Reading an antibody interface on a DUF1844 protein

The binder, an antibody Fv, covers a patch of helices and an adjoining loop on a bacterial DUF1844 domain-containing protein. All structures here are computed, and each outcome comes from comparing predicted interfaces rather than from measurement.

Target: MLASAEEVGVSARPEISFNALVVSLATSAAVHLGDVVDSSSGKRQSPNIEAAGHMLDLLVVLADKTKGNLTPGEEVFLTRVLKELRMRYAEACNSGGSATP

Starting binder: VH: EVQLVESGAEVKKPGASVKVSCKASGYVFTLFPIHWVRQAPGQRLEWMGWISPIDDETKYSQKFQDRVTITRDTSASTAYMELSSLRSEDTAIYYCARAGSPYGAYYYGGPGSFIDYWGQGTLVTVSS VL: QSALTQPASVSGSPGQSITISCTGTSSDVRNLNYVSWFQQHPGKAPKLMLYDVSKRLSGVSSRFSGSKSGNTASLTISGLQAEDEADYYCSSPLSDGKYVFGGGTKLTVL

Predicted complex (target, then binder):
Amino acid sequence: MLASAEEVGVSARPEISFNALVVSLATSAAVHLGDVVDSSSGKRQSPNIEAAGHMLDLLVVLADKTKGNLTPGEEVFLTRVLKELRMRYAEACNSGGSATP
Amino acid sequence: EVQLVESGAEVKKPGASVKVSCKASGYVFTLFPIHWVRQAPGQRLEWMGWISPIDDETKYSQKFQDRVTITRDTSASTAYMELSSLRSEDTAIYYCARAGSPYGAYYYGGPGSFIDYWGQGTLVTVSS
Amino acid sequence: QSALTQPASVSGSPGQSITISCTGTSSDVRNLNYVSWFQQHPGKAPKLMLYDVSKRLSGVSSRFSGSKSGNTASLTISGLQAEDEADYYCSSPLSDGKYVFGGGTKLTVL
Repeated sequence: MLASAEEVGVSARPEISFNALVVSLATSAAVHLGDVVDSSSGKRQSPNIEAAGHMLDLLVVLADKTKGNLTPGEEVFLTRVLKELRMRYAEACNSGGSATP
Repeated sequence: EVQLVESGAEVKKPGASVKVSCKASGYVFTLFPIHWVRQAPGQRLEWMGWISPIDDETKYSQKFQDRVTITRDTSASTAYMELSSLRSEDTAIYYCARAGSPYGAYYYGGPGSFIDYWGQGTLVTVSS
Repeated sequence: QSALTQPASVSGSPGQSITISCTGTSSDVRNLNYVSWFQQHPGKAPKLMLYDVSKRLSGVSSRFSGSKSGNTASLTISGLQAEDEADYYCSSPLSDGKYVFGGGTKLTVL
């Protein structure tokens, strides 16, 4: 056993919900879009469009595989997150694509 | 770039309520917790509460829990803080602020709960 | 009444180093593993300088550093400059999912 939650100063692990899973995956996309401050390097990098798109594709797979098996609240949350991520992705693509005529 | 733009200054009488809005842009609003923090003139920062993206769960400071309501409208990328039964001691600048990581919601304000962007602040004056 | 205690004021001369302490007065402050530090100039919103004890944001001078030992987190400012004169706040999440700020420290540069 590595360190216990108490030894590293972390609360007991909460139960994992579907929305918590969505947050975990979507955070990776948000990092690649530059929405999360990069704590390890201290620098903000240009968006990594390819990686962000890959993470979006993973969420689409999740949406497909869970179709018909989500509570109304889970479905609303996933739909909302995907909509916002797609909008941010399109913005990132346009910024990179419009750099030169 | 991340921006949090708050509603304009308010003047209220004791016993009234105030609702301050905080419109966000430049990031995936729905994923990030929003904190509300106030500062009376010449006084320290006071944390009032926050709203989690997970089921819109809220946590409030014991001092404010009977009078504060924090909500959000994800379709408008806007968070709200309503404070009721106002007193003159509630005269303060009210800030919205976002958590620096969505993981703050995941751990109930633990890892990733640090605040990285602040609104410009809304002055609420309570006088008779 | 804050679970985090800071000295009310600290002062130093230009070029010196100063340290601002933030002491956890409750076991609920996550062992100070998630302490953040904010700088606030008069009339301005607070600005995040450090988080998770010692992690510095991009654009924050390396003159600002953080550490912890026992029940105390510390912000150290080396090579003190006039522009460093401000109020400084520590903060931490609590084990119950709430959040707290220290009482603040006024730094005066003599």

Binder residues are marked VH or VL and numbered sequentially along each chain. Each step makes replacements in the reference, the best design so far, and is judged against it.

1. Is the variant with VH Leu31 to Ala and VH Tyr106 to Leu predicted to bind more strongly? No, it appears weaker, and the starting design remains the reference. In that design, Leu31 in CDR-H1 rests against target Val23, Ala26 and Val81, and Tyr106 in CDR-H3 against target Ala20. The variant cannot be placed reliably, perhaps because smaller side chains cover this nonpolar surface less well.

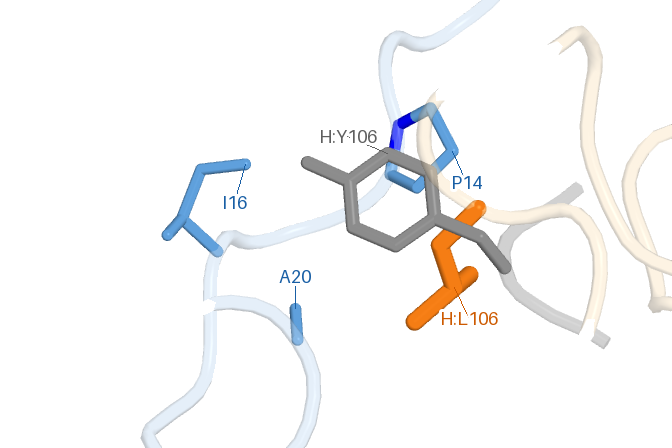
VH Tyr106 to Leu, with the old side chain gray, the new one orange, and target Pro14, Ile16 and Ala20 blue. These views use one predicted model apiece and draw its polar contacts as dashes; the text goes by what most predictions agree on, which may be fewer bonds.

2. How do VH Tyr27 to Phe and VL Ser58 to Phe affect predicted binding strength? It increases, and both are carried forward. VH Phe27 lies against target Asp35, as the tyrosine did. VL Phe58, in CDR-L2, keeps the backbone hydrogen bond with target Gly42 and adds contact with Lys43, whose long hydrocarbon stem suits a ring. CDR-H3 also gains contact with target Val37, so a closer fit along this loop may explain the improvement.

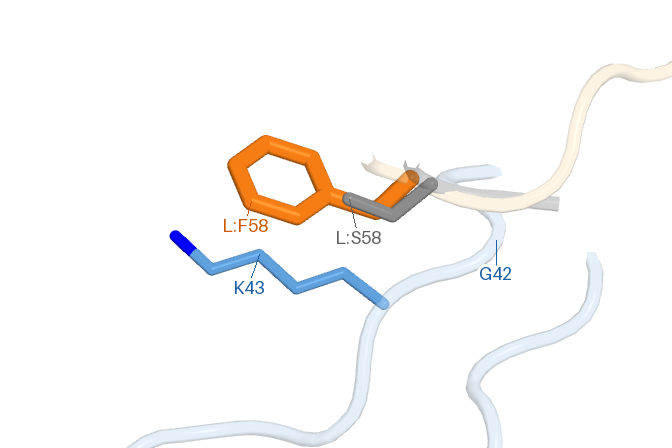
VL Ser58 to Phe beside target Gly42 and Lys43.

3. What do VH Thr30 to Val, Gly100 to Asp, Tyr103 to Val and Tyr107 to Met do to predicted affinity? They raise it, and all join the reference. Val30 gives up threonine's side-chain hydrogen bond to target Glu84 and its contact with Phe77, but stays against Arg80 and Val81. VH Asp100 meets target Val36 and Val37, hydrogen bonding to the latter's backbone. VH Val103 keeps target Thr27, while VH Met107 leaves target Ala3 and only grazes the surface. The binder shifts, and VH Asp56 forms a salt bridge with target Arg80. No single replacement can take the credit.

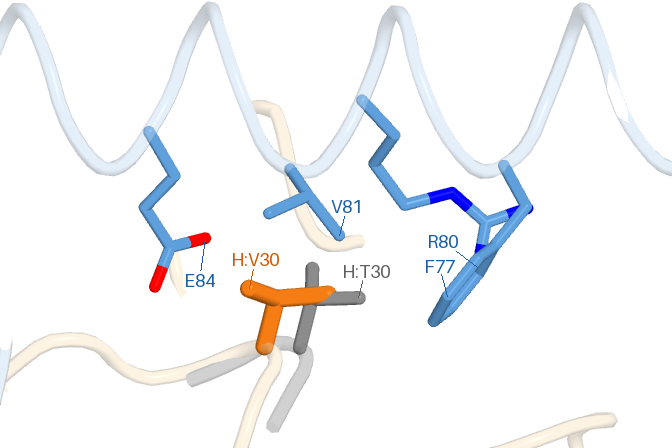
VH Thr30 to Val among target Phe77, Arg80, Val81 and Glu84.

4. Should VH Ala105 to Met with VH Gly112 to Val bind more strongly? No, the prediction is weaker binding, and the reference stands. Neither CDR-H3 position touches the target consistently, before or after. Some packing is gained elsewhere, but the salt bridge to target Arg80 disappears, suggesting an indirect effect through loop shape.

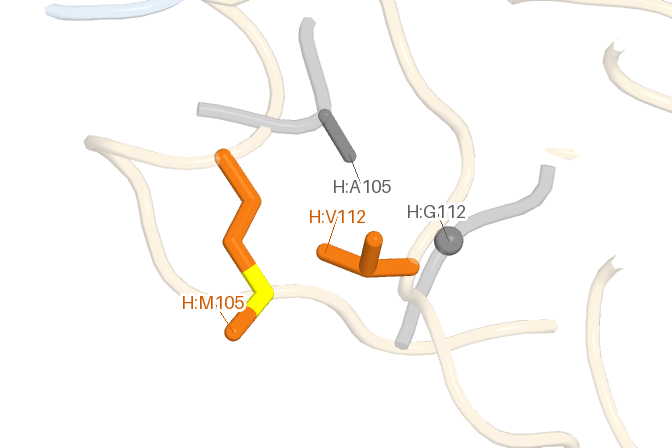
VH Ala105 to Met and Gly112 to Val, with the old binder overlaid on the new pose and no target residue near enough to draw.

5. What is the impact of VH Asp56 to Ser and VL Phe58 to Val? Predicted binding strength falls sharply, so neither is kept. The variant has no dependable placement. Serine lacks the charge that pairs with target Arg80, and valine lacks the ring that lies against target Lys43; either loss could matter.

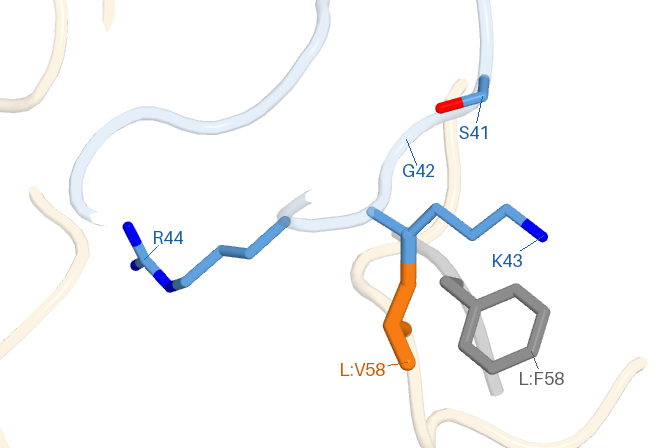
VL Phe58 to Val near target Ser41, Gly42, Lys43 and Arg44.

6. What happens to predicted affinity with VH Val30 to Trp and VH Tyr106 to Ser? It drops steeply, and both are discarded. The model finds no convincing arrangement. Tryptophan may crowd the site valine occupies against target Arg80, Val81 and Glu84, while serine offers little to cover target Val23, where Tyr106 now sits.

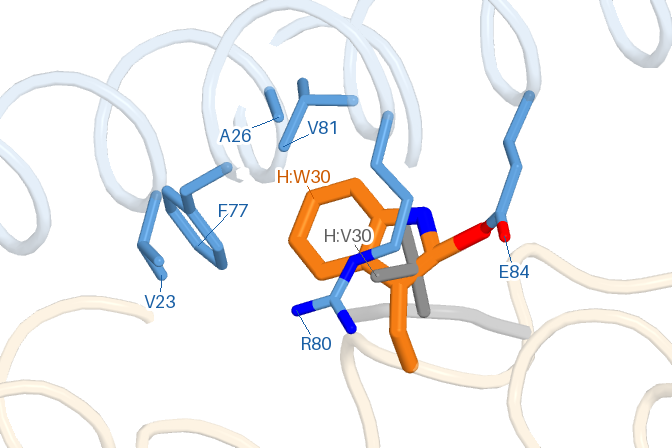
VH Val30 to Trp, with target Val23, Phe77, Arg80, Val81 and Glu84.

7. Are VH Val28 to Ile, Tyr108 to Ala and Gly110 to Ala, with VL Phe58 to Tyr, predicted to strengthen binding? No, they appear to weaken it and are dropped. VH Ile28 keeps its backbone bond to target Asp35 and trades contact with Glu84 for Ala30. VL Tyr58 preserves the phenylalanine's contacts and adds target Pro101. VH Ala110, like the glycine, has no lasting contact. The cost may lie in VH Ala108 letting go of target Pro14, or in the Arg80 salt bridge breaking.

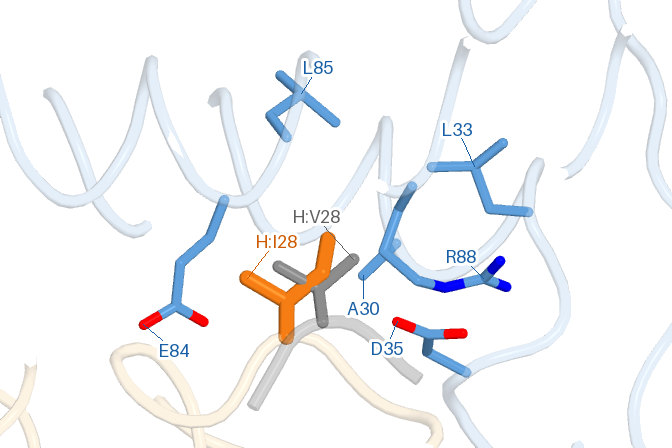
VH Val28 to Ile among target Ala30, Asp35, Glu84, Leu85 and Arg88.

8. How does VH Ser52 to Gly affect predicted binding strength? It is essentially unaffected, and the reference stays. This CDR-H2 position has no regular target contact in either form, yet the binder moves. It loses interactions with target Arg80, Thr27 and Ser39 and gains others with Asn19, Ala20 and Val23, which apparently compensate.

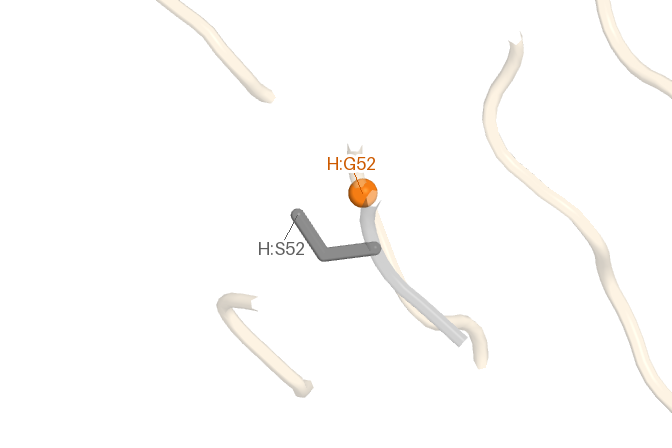
VH Ser52 to Gly, with no target residue near enough to draw.

9. What do VH Val30 to Asn and VL Arg30 to Tyr do to predicted affinity? They lower it greatly and are set aside. The complex becomes too uncertain to read. VL Arg30 has no stable target contact in the reference, so suspicion falls on placing a polar amide beside target Val81, though the pairing leaves this unproven.

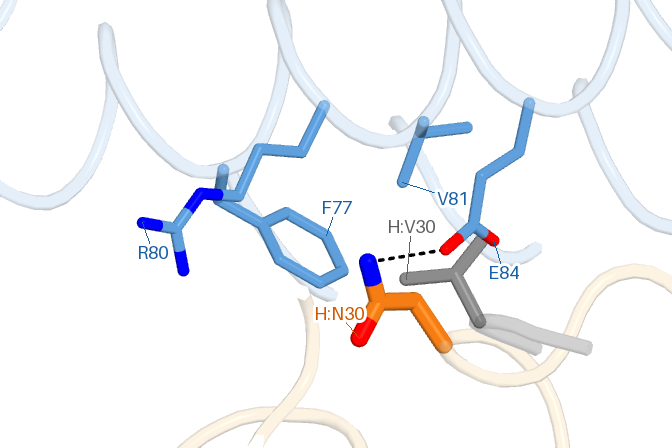
VH Val30 to Asn near target Phe77, Arg80, Val81 and Glu84.

10. Is binding predicted to improve with VH Val30 to Thr and VL Phe58 to Ser? No, it appears much weaker, so the reference holds. Both restore starting residues that once contacted the target, yet no reliable complex emerges. The altered binder may now depend on valine against target Val81, on the ring against Lys43, or on both.

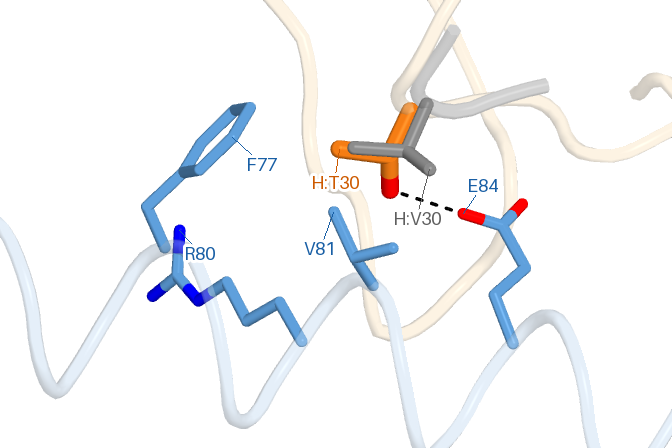
VH Val30 to Thr near target Phe77, Arg80, Val81 and Glu84.

11. What is the impact of VH Phe32 to His, Gly109 to Ala and Gly110 to Pro, with VL Tyr34 to Phe? Predicted binding strength decreases, and none is retained. Only VH Phe32 contacts the target steadily, at Asp35 and Val36; the smaller, more polar histidine just brushes Val36. The binder shifts, losing the Arg80 salt bridge and the VH Val28 backbone bond to target Asp35. Replacing flexible CDR-H3 glycines may also contribute.

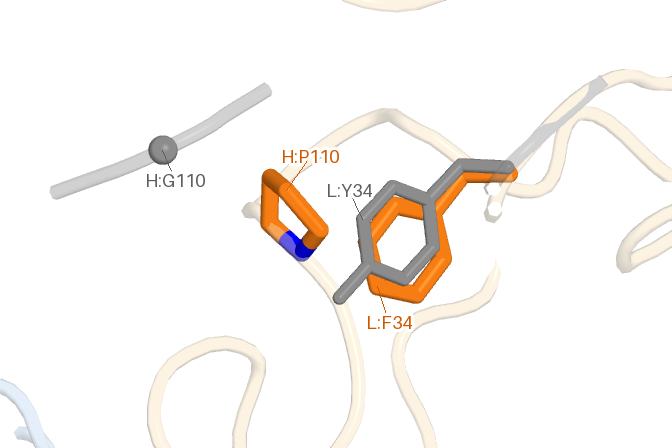
VL Tyr34 to Phe and VH Gly110 to Pro, with the old binder overlaid on the new pose and no target residue near enough to draw.

12. What do VH Gly109 to Ser and VL Phe58 to Leu do to predicted affinity? They lower it markedly and are not adopted. The binder's position is again unresolved. Leucine may be a poor substitute for a flat ring against target Lys43, although Gly109, without steady contacts of its own, could matter for loop shape.

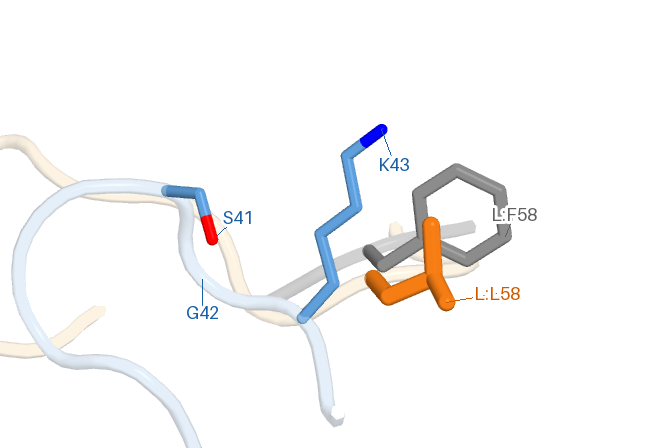
VL Phe58 to Leu beside target Ser41, Gly42 and Lys43.

13. Is the VH Ser101 to Asn variant predicted to bind more strongly? Yes, and it becomes the reference. The serine has no consistent contact, and the asparagine merely skims target Met1. Elsewhere, VH Ile54 gains target Phe77 and VH Asp116 gains target Val37, so the benefit is probably indirect.

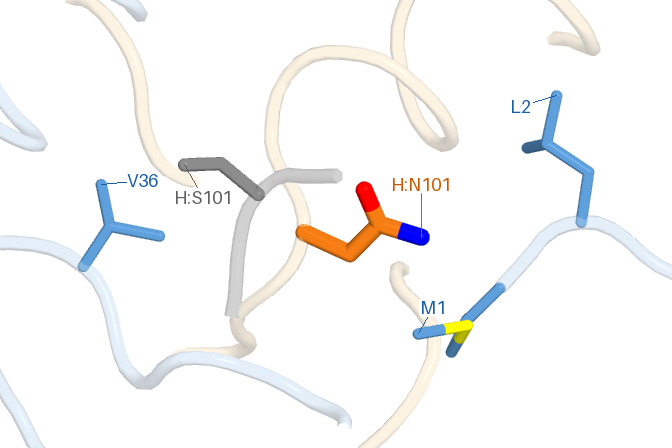
VH Ser101 to Asn near target Met1, Leu2 and Val36.

14. How does VL Tyr51 to Arg affect predicted binding strength? It decreases greatly, and the tyrosine stays. This framework residue lies against target Ser39 and Gly42 and hydrogen bonds to their backbones. Arginine bonds to Asp38 and Ser39 instead, leaving Gly42, and VH Gly26 loses its bond to target Arg88. A rigid ring seems to fit this loop better than a flexible, charged chain.

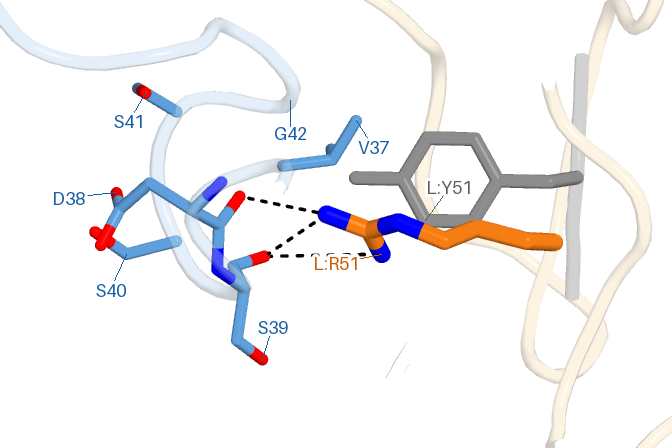
VL Tyr51 to Arg along the target loop from Val37 to Gly42.

15. What do VH Ser52 to Gly and VH Tyr108 to Gln do to predicted affinity? They raise it, and both are kept. Gly52 makes no steady contact, and Gln108 leaves target Pro14 to graze Glu7. VH Ile54 gains target Val81 and a backbone bond to Arg80, and VH Val28 gains target Ala30. VH Val30 loses target Val81, and CDR-H1 loses its backbone bonds to Glu84. Gly52 alone changed little in an earlier reference, which points to Gln108 or the combination.

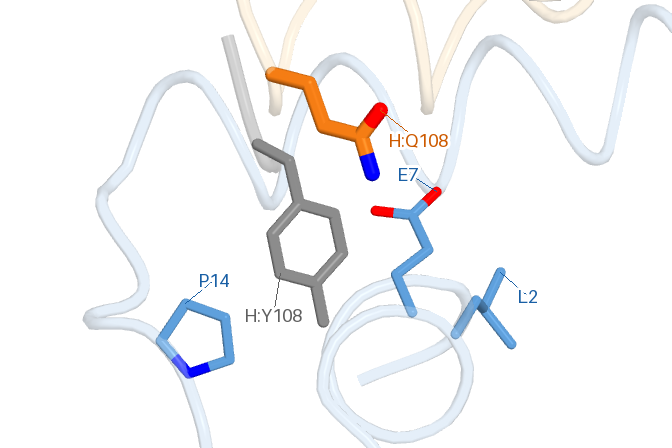
VH Tyr108 to Gln near target Leu2, Glu7 and Pro14.

This last design is the best overall, with a confidently modelled interface and much stronger predicted binding than the start. It carries VH Phe27, Val30, Gly52, Asp100, Asn101, Val103, Met107 and Gln108, plus VL Phe58.

Final binder: VH: EVQLVESGAEVKKPGASVKVSCKASGFVFVLFPIHWVRQAPGQRLEWMGWIGPIDDETKYSQKFQDRVTITRDTSASTAYMELSSLRSEDTAIYYCARADNPVGAYMQGGPGSFIDYWGQGTLVTVSS VL: QSALTQPASVSGSPGQSITISCTGTSSDVRNLNYVSWFQQHPGKAPKLMLYDVSKRLFGVSSRFSGSKSGNTASLTISGLQAEDEADYYCSSPLSDGKYVFGGGTKLTVL

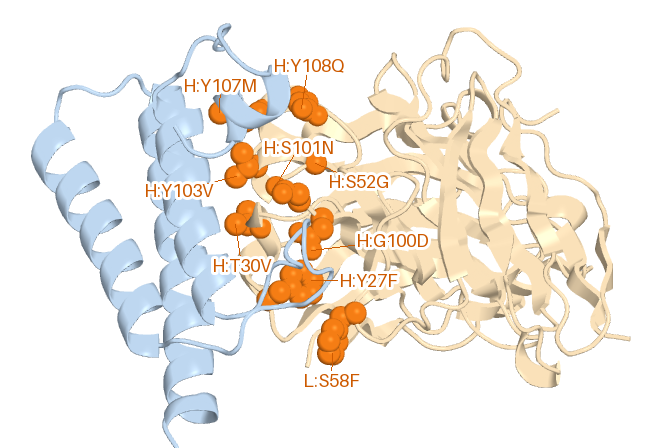
The final complex, with the target pale blue, the binder pale orange and side chains that differ from the start as orange spheres.

On the target's helices, the predictions favor nonpolar coverage: VH Val28 against Ala30 and Leu85, VH Leu31 against Ala26, and VH Ile54 and Tyr106 over Val23 and Phe77. Beside target Arg80 they favor compact valine at VH 30 and a negative charge at VH 56, although step 8 suggests that salt bridge can be traded for other contacts.

Along the target loop from Asp35 to Arg44, they favor backbone hydrogen bonds, including those from VH Arg98 and Asp100, together with aromatic rings at VH 32, VL 51 and VL 58. The clearest thing to avoid is arginine at VL 51. Bulky or polar residues at VH 30, nonaromatic ones at VL 58, smaller ones at VH 106 and replacements of CDR-H3 Gly109, Gly110 or Gly112 also fare poorly in the predictions, though each is tested only alongside other changes.